The target is a DUF5659 domain-containing protein, or possibly one domain of it: MSDHREFYMEREKIDYLLEQGYVIKAVTENLSGAFLEFSYTGSNPEQPEVERLHILHPDSRKYFSTILFQQQKKQEIK

The starting binder is an antibody Fv: VH: QVQLVQSGAEVKKPGASVKVSCKAFGYGSDRGKTHWVRQAPGQGLEWVGWIRPSDGETNYAQKFQGRVTMTRDTSISTAYMELSRLRSDDTAVYYCARDHHELGVMFIWGQGTMVTVSS VL: DIQMTQSPSSVSASVGDRVTIACRASESIESDLNWYQQRPGKAPQLLIYAAILPRSGVPSRFSGSGSGTDFTLTINSLQPEDFATYYCQQDYSDRRTFGGGTKLEIK

Modelled complex:
Amino acid sequence: MSDHREFYMEREKIDYLLEQGYVIKAVTENLSGAFLEFSYTGSNPEQPEVERLHILHPDSRKYFSTILFQQQKKQEIK
Amino acid sequence: QVQLVQSGAEVKKPGASVKVSCKAFGYGSDRGKTHWVRQAPGQGLEWVGWIRPSDGETNYAQKFQGRVTMTRDTSISTAYMELSRLRSDDTAVYYCARDHHELGVMFIWGQGTMVTVSS
Amino acid sequence: DIQMTQSPSSVSASVGDRVTIACRASESIESDLNWYQQRPGKAPQLLIYAAILPRSGVPSRFSGSGSGTDFTLTINSLQPEDFATYYCQQDYSDRRTFGGGTKLEIK
Repeated sequence: MSDHREFYMEREKIDYLLEQGYVIKAVTENLSGAFLEFSYTGSNPEQPEVERLHILHPDSRKYFSTILFQQQKKQEIK
Repeated sequence: QVQLVQSGAEVKKPGASVKVSCKAFGYGSDRGKTHWVRQAPGQGLEWVGWIRPSDGETNYAQKFQGRVTMTRDTSISTAYMELSRLRSDDTAVYYCARDHHELGVMFIWGQGTMVTVSS
Repeated sequence: DIQMTQSPSSVSASVGDRVTIACRASESIESDLNWYQQRPGKAPQLLIYAAILPRSGVPSRFSGSGSGTDFTLTINSLQPEDFATYYCQQDYSDRRTFGGGTKLEIK
């Protein structure tokens, strides 16, 4: 798989979950990559409460790290 | 896929009211806000306000305070915007858009509803 | 409310050109700045959020930069399909505001 295509596919998976109302709750990183845990924030009982993604591409890691920072910042009292 | 589908075009006389609907399909969360944004012919985008479907909280642009009412019916995943005391300069396409609860960004948009106000 | 000033209001450029569009906020909005593309007759579509994050499906020739009050959208190697109007918009405040728009015309 081209490096370029891997990033595009991983970003698409992240954005899909965000659009469904998931938020990033936890990240575990090791030599096998980054493991993202998403939590569902809505009331639809057919949606899984937790989704997990395994992220390998460095640009994808930059992408979700920035999202996580933005999530935390937006939740602070302003 | 997540999709927002809006009600059809409306033609109104000055002084009347219009109520536009926005139904969400495939969207799994009611915690994001539904925004309304309008665009007069040949003009830019103008934010009208938002409603949060989970609790009905609203926030309106100052320009529309007192003339706009946003409501929702969670049982059919539908948000509404009602604009009263219409004037000719309310002629515009009215869009709905959903944001992400924690990021706040409007990433899903409806197709728009043309509202024409003419005598 | 936070005023968003966008410049230029229109720009003509050739395929392959590099185009920059500026957006200024009347007070600091940190990185809470979004860019939208609107093609004629279509609803706006999100391109960039949080000032720098390209949404999935957005080509790599689009990039956002800036923080605080001054922001830029850059399109490298302009393509014919990039003919559209571009809007910045802040979501720092509960009351969102848009810039006035920049119409990009391809020579």

The site is largely helical. Target Leu18, Val23, Tyr63 and Ile67 offer nonpolar surface, with acidic Asp15 and Glu19 on one helix and Gln70, Gln71, Lys73 and Lys74 on another. CDR-H3 sits among these residues, VL meets the helices, and CDR-H1 reaches a loop around target Thr41.

Binder residues are labelled VH or VL and numbered sequentially along each chain, and residues without a chain label belong to the target. Every structure here is a model, and every effect on binding is computed from those models rather than measured.

What happens if we change VH Glu102 to Met?

Prediction: Modelled affinity decreases. In CDR-H3, the glutamate lies against target Val23 and hydrogen bonds to Gln71 and Gln75. Methionine touches the same residues but makes neither bond, which suggests that filling the space is not enough. The starting design remains the running best.

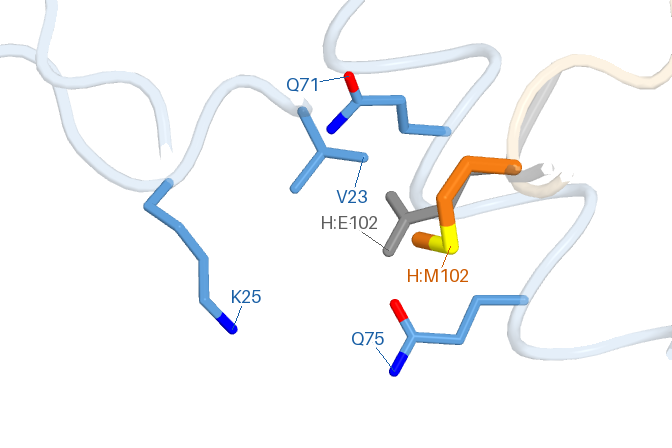
VH Glu102 to Met, with the old side chain gray, the new one orange, and target Val23, Lys25, Gln71 and Gln75 blue. Here and below, any dashes link polar atoms that lie close in one sampled model; some don't hold up in repeat predictions, and the text doesn't count them.

How does VL Ser31 to Thr fare in CDR-L1?

Prediction: The substitution is expected to be tolerated, with no clear change. Serine only grazes target Gln70 and Lys73, whereas threonine hydrogen bonds to both. Such bonds may do little more than replace bonds to water. Serine stays.

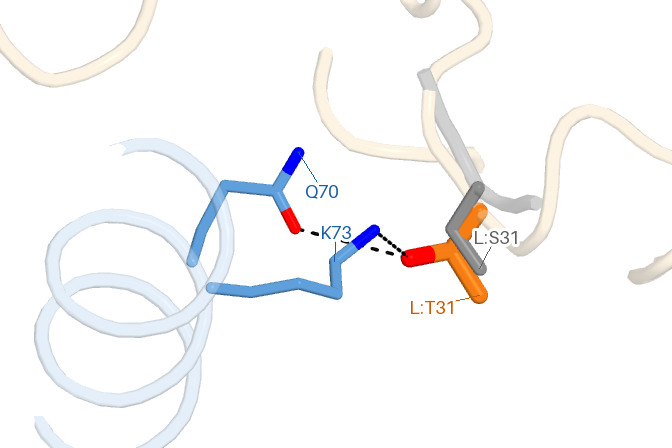
VL Ser31 to Thr beside target Gln70 and Lys73.

What does VH Phe107 to Tyr do in CDR-H3?

Prediction: It brings a large predicted loss. Phenylalanine rests against target Leu18 and Glu19, but the tyrosine variant cannot be placed reliably on the target. The added hydroxyl may be hard to accommodate there, though no contacts are available to show it.

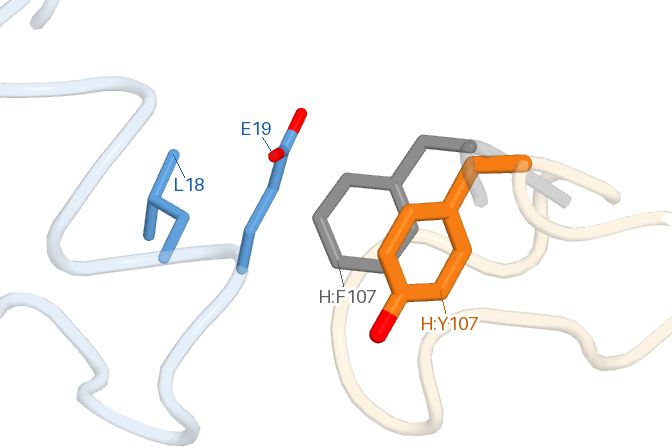
VH Phe107 to Tyr beside target Leu18 and Glu19.

What about VL Leu53 to Phe in CDR-L2?

Prediction: This is expected to hurt badly. Leucine fits against target Tyr63, Thr66 and Ile67, and with phenylalanine no dependable binding arrangement emerges. Both side chains are hydrophobic, so the ring's size or shape is the likely problem.

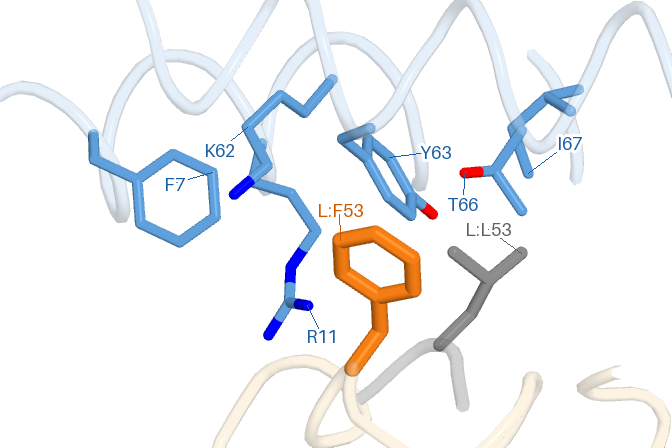
VL Leu53 to Phe, with target residues including Tyr63, Thr66 and Ile67.

How does the interface respond to VH His101 to Val?

Prediction: The modelled interface improves. This CDR-H3 histidine has no consistent partner, while valine settles against target Thr41. A compact, branched side chain plausibly suits the threonine's methyl group. Elsewhere, the backbone of VL Pro54 gains a hydrogen bond to Tyr63. This variant becomes the running best.

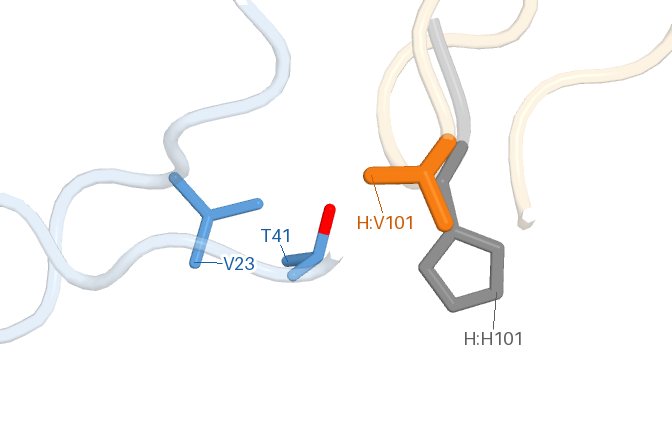
VH His101 to Val beside target Val23 and Thr41.

What if VH Asp30 to Thr is paired with VH Arg31 to Lys?

Prediction: Computed affinity decreases sharply. In the running best, the CDR-H1 aspartate hydrogen bonds to target Ser43 and the arginine brushes Thr41. The variant has no trustworthy placement, and the blame cannot be divided between the substitutions.

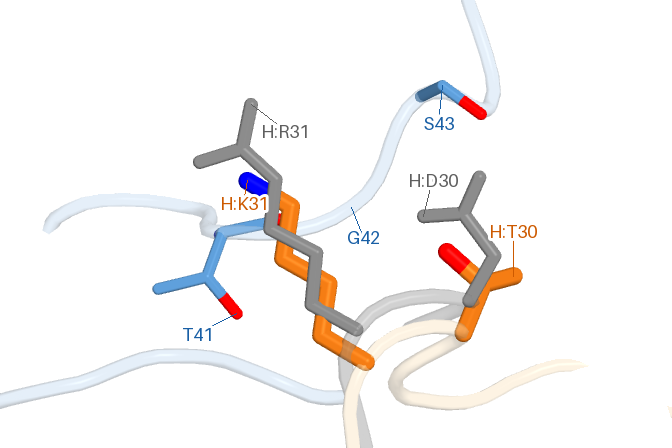
VH Asp30 to Thr and VH Arg31 to Lys near target Thr41, Gly42 and Ser43.

What comes of VH Gly28 to Pro in the same loop?

Prediction: It is predicted to be very damaging. Glycine's backbone hydrogen bond to target Tyr40 disappears, and proline only skims Gly42 and Ser43. Neighbouring binder residues find new contacts, but VL Ser56 loses touch with Arg11 and Glu12. Proline restricts the backbone and lacks an amide hydrogen, either of which could unsettle this loop.

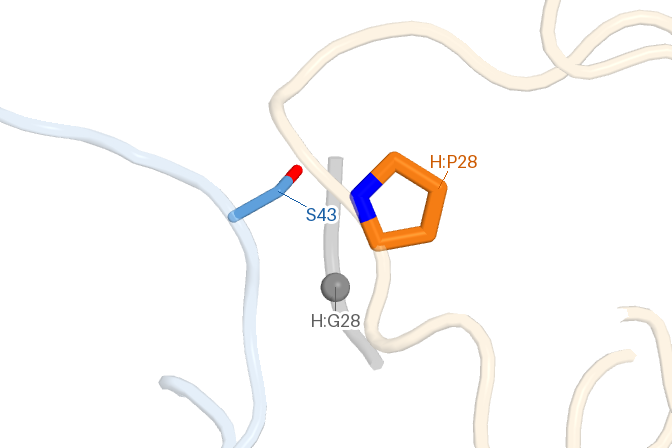
VH Gly28 to Pro near target Ser43, with the old binder overlaid on the new pose.

How do VH Glu57 to Asp and VL Pro54 to Val fare together?

Prediction: The pair is predicted to be advantageous. In CDR-H2, neither acid makes a lasting target contact. In CDR-L2, the backbone hydrogen bond moves from target Tyr63 to Arg11. VH His100 also gains contact with Val23, while VH Ser29 and VH Glu102 each lose a hydrogen bond. These mixed changes do not clearly explain the gain or credit either substitution. Both enter the running best.

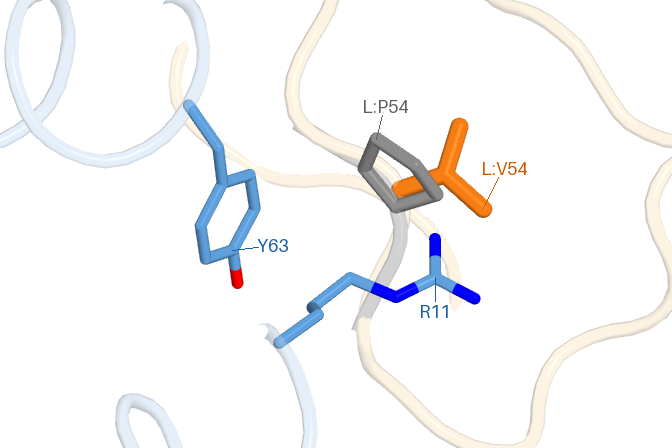
VL Pro54 to Val beside target Arg11 and Tyr63.

What follows from VH Phe107 to Val plus VL Asp32 to Tyr?

Prediction: The modelled interface deteriorates severely, leaving no credible docking arrangement. The variant removes both the ring against target Leu18 and Glu19 and a CDR-L1 acid that hydrogen bonds to Gln70 and forms salt bridges with Lys73 and Lys74. Either removal could be costly.

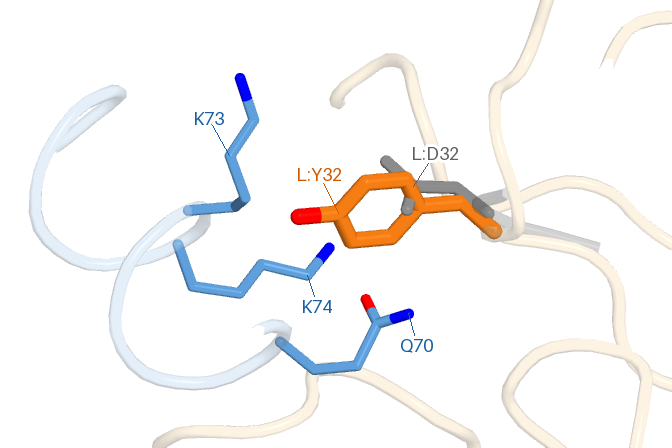
VL Asp32 to Tyr beside target Gln70, Lys73 and Lys74.

What is the effect of VL Glu30 to Asp?

Prediction: Modelled affinity is essentially unchanged. The shorter CDR-L1 acid keeps the salt bridge to target Lys73, so charge seems to matter more than reach here. The running best retains glutamate.

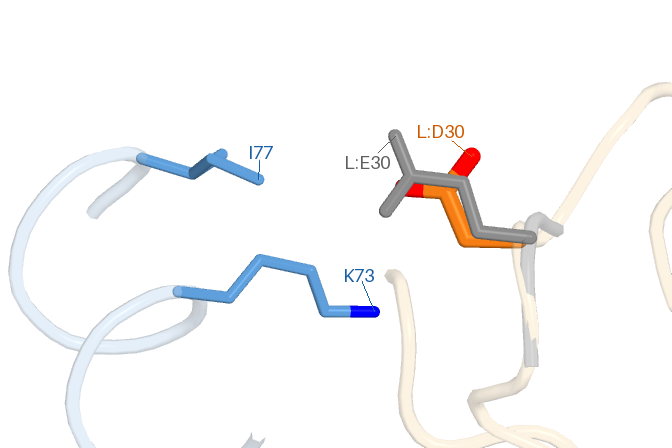
VL Glu30 to Asp near target Lys73 and Ile77.

What if CDR-H3 takes both VH His100 to Arg and VH Glu102 to Gly?

Prediction: A large predicted loss follows. Histidine touches target Leu18 and Val23 and hydrogen bonds to the Tyr22 backbone. Arginine keeps Leu18 and forms a salt bridge with Glu19. Glycine trades the glutamate's contacts with Val23, Gln71 and Gln75 for a backbone bond to Gln71, and VH Phe107 loses Leu18 and Glu19. The new charge pairing apparently cannot repay the lost packing, though neither substitution is isolated.

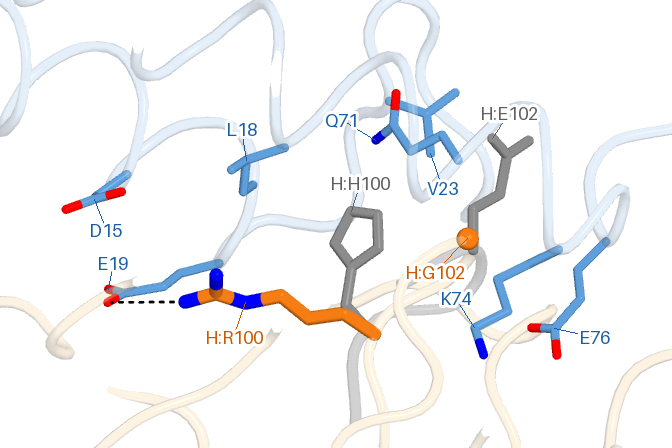
VH His100 to Arg and VH Glu102 to Gly, with target residues including Leu18, Glu19, Val23 and Gln71.

How does a charge reversal, VH Asp30 to Lys, play out?

Prediction: It is expected to hurt. Aspartate now makes only glancing contact with target Gly21 and Gly42, whereas lysine lies against Thr41 and Gly42, and further contacts appear elsewhere. The contacts do not explain this loss.

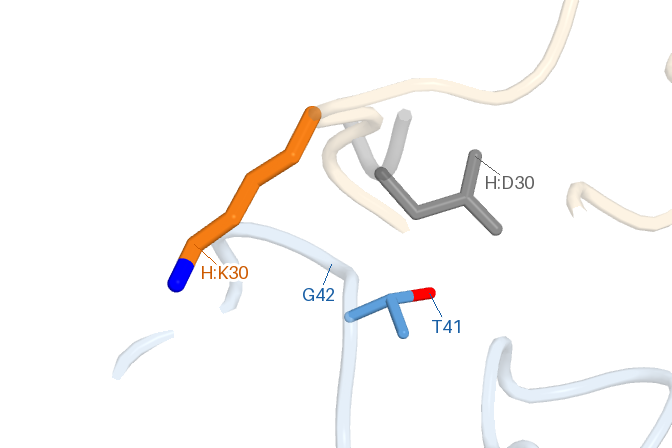
VH Asp30 to Lys near target Thr41 and Gly42, with the old binder overlaid on the new pose.

And VH Ser29 to Gly, next door?

Prediction: This is predicted to be tolerated, leaving things about level. Serine hydrogen bonds through its backbone to target Ser43, while glycine only brushes Tyr40, Gly42 and Ser43. Those bonds appear to contribute little overall. The substitution is not carried forward.

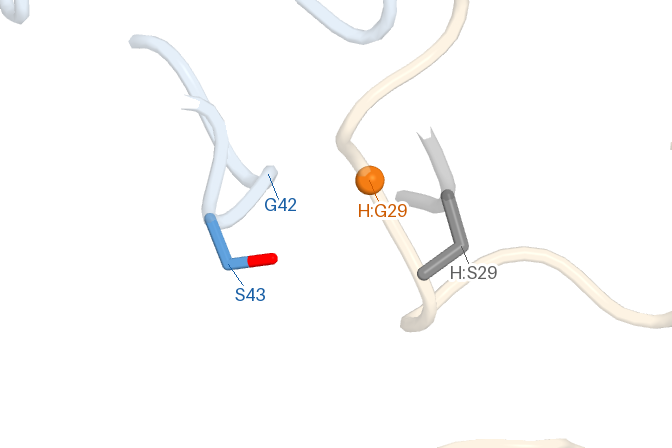
VH Ser29 to Gly near target Gly42 and Ser43.

What does VH His100 to Leu do?

Prediction: Modelled affinity increases. Leucine gives up histidine's contact with target Val23 and its bond to the Tyr22 backbone, and nestles against Leu18 and Glu19. VH Val101 picks up Val23 and VH Ser29 bonds to Thr41, although VH Phe107 loses Leu18 and VL Asp32 loses its salt bridge to Lys74. A nonpolar side chain may better match Leu18 and the carbon stem of Glu19. This becomes the running best.

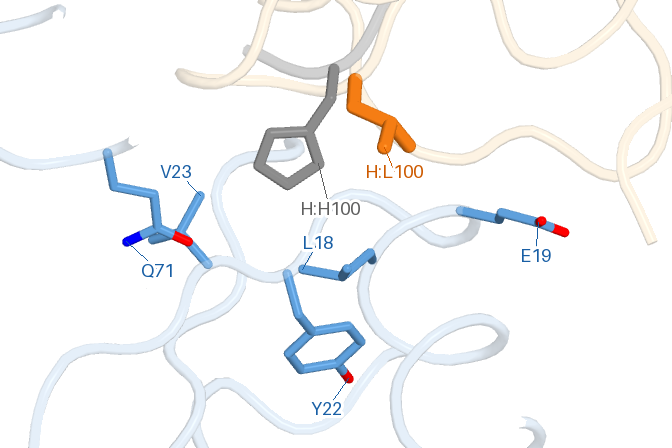
VH His100 to Leu, with target residues including Leu18, Glu19, Tyr22 and Val23.

How does CDR-H1 respond to VH Tyr27 to Ile with VH Asp30 to Ala?

Prediction: The pair is predicted to be highly damaging. Tyrosine leans on target Asn44, but isoleucine scarcely reaches Gly21. Alanine loses the aspartate's faint contact with Ser43. The binder probably has less purchase on the target loop, though each substitution's share is unknown.

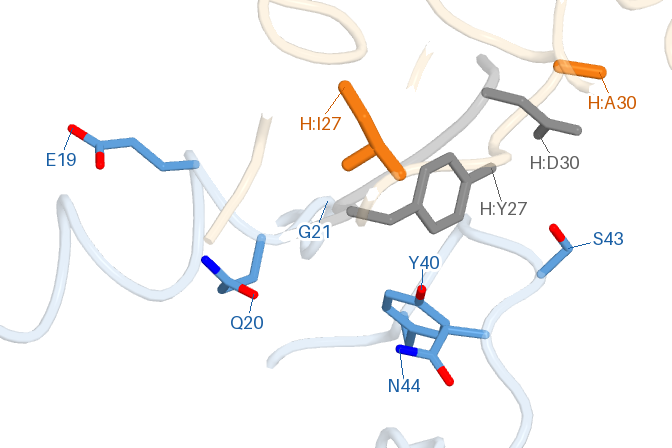
VH Tyr27 to Ile and VH Asp30 to Ala, with target residues including Gly21, Ser43 and Asn44.

What happens with VL Asp32 to Tyr and VL Tyr49 to Thr?

Prediction: The modelled interface deteriorates greatly. The new tyrosine touches target Gln70 and Lys74 but gives up the aspartate's hydrogen bond to Gln70 and salt bridge to Lys73. In the framework, threonine loses the old ring's packing and hydrogen bond with Tyr63. VH Glu102 also parts from Gln71. Either substitution could account for the decline.

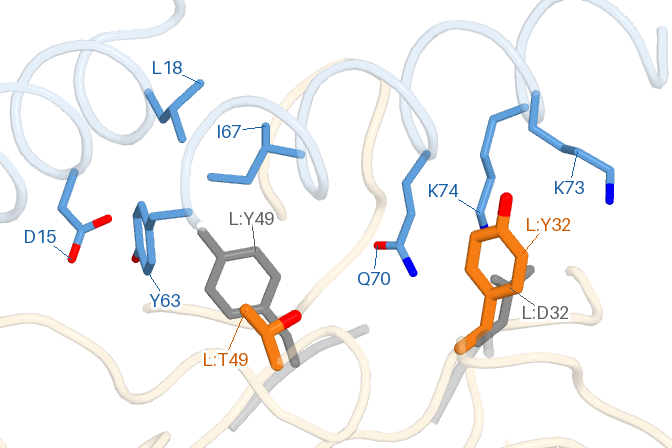
VL Asp32 to Tyr and VL Tyr49 to Thr, with target residues including Tyr63, Gln70, Lys73 and Lys74.

How does VH Leu100 to Glu fare?

Prediction: Computed affinity decreases steeply, and the variant cannot be docked with any certainty. Leucine lies against target Leu18 and Glu19, so glutamate would put a negative charge beside a hydrophobic side chain and another acid. Poor solvation and repulsion are plausible causes.

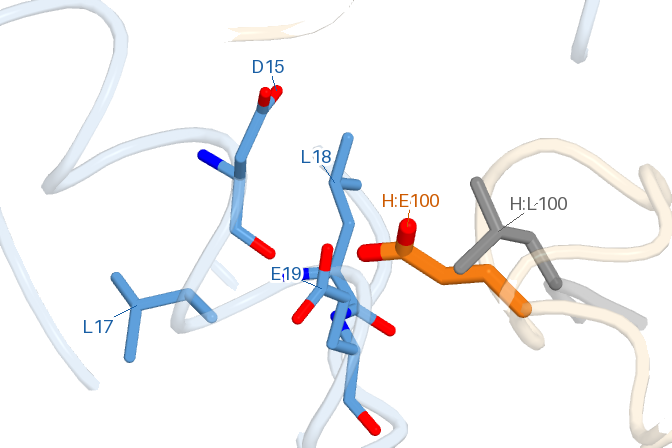
VH Leu100 to Glu near target Asp15, Leu17, Leu18 and Glu19, with the variant overlaid on the earlier design's pose.

The best design overall carries VH Glu57 to Asp, VH His100 to Leu, VH His101 to Val and VL Pro54 to Val. It shows a large predicted gain over the start, and its interface is modelled with confidence.

Its sequence is: VH: QVQLVQSGAEVKKPGASVKVSCKAFGYGSDRGKTHWVRQAPGQGLEWVGWIRPSDGDTNYAQKFQGRVTMTRDTSISTAYMELSRLRSDDTAVYYCARDLVELGVMFIWGQGTMVTVSS VL: DIQMTQSPSSVSASVGDRVTIACRASESIESDLNWYQQRPGKAPQLLIYAAILVRSGVPSRFSGSGSGTDFTLTINSLQPEDFATYYCQQDYSDRRTFGGGTKLEIK

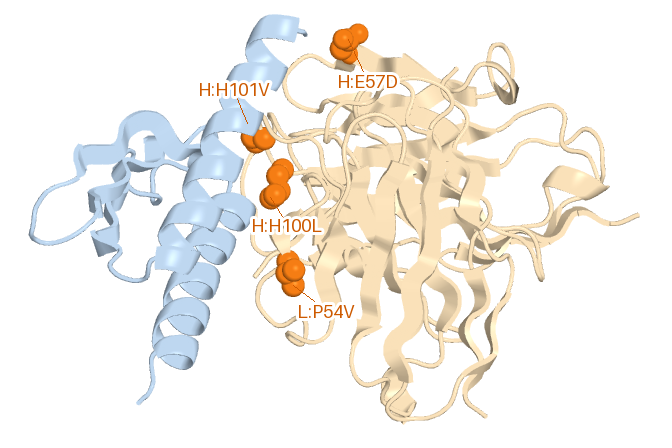
The final complex, with the target pale blue, the binder pale orange and the side chains that differ from the start as orange spheres.

For this target, the predictions favor a largely nonpolar CDR-H3: VH Leu100 against target Leu18 and Glu19, VH Val101 against Val23 and Thr41, and phenylalanine over tyrosine at VH 107. VH Leu103, never varied, spans Leu18, Ile67, Gln70 and Gln71. The polar exception is VH Glu102, whose bonds to Gln71 and Gln75 seem worth keeping.

In VL, the favored design faces target Lys73 and Lys74 with acids at positions 30, 32 and 91, and either acid serves at 30. VL Tyr49 and VL Leu53 cover Tyr63, while VL positions 54 to 56 meet Arg11, Asp15 and Glu19. Support for VL Asp32, VL Tyr49 and VL Val54 comes only from paired substitutions, and VL positions 55, 56 and 91 are untested.

The predictions argue against an acid at VH 100, phenylalanine at VL 53, proline at VH 28 and lysine at VH 30, and they suggest caution across CDR-H1, where only VH 29 accepts a substitution tried. Overall, they favor well-fitting aliphatic side chains near target Leu18 and Val23, with the surrounding polar partners left in place.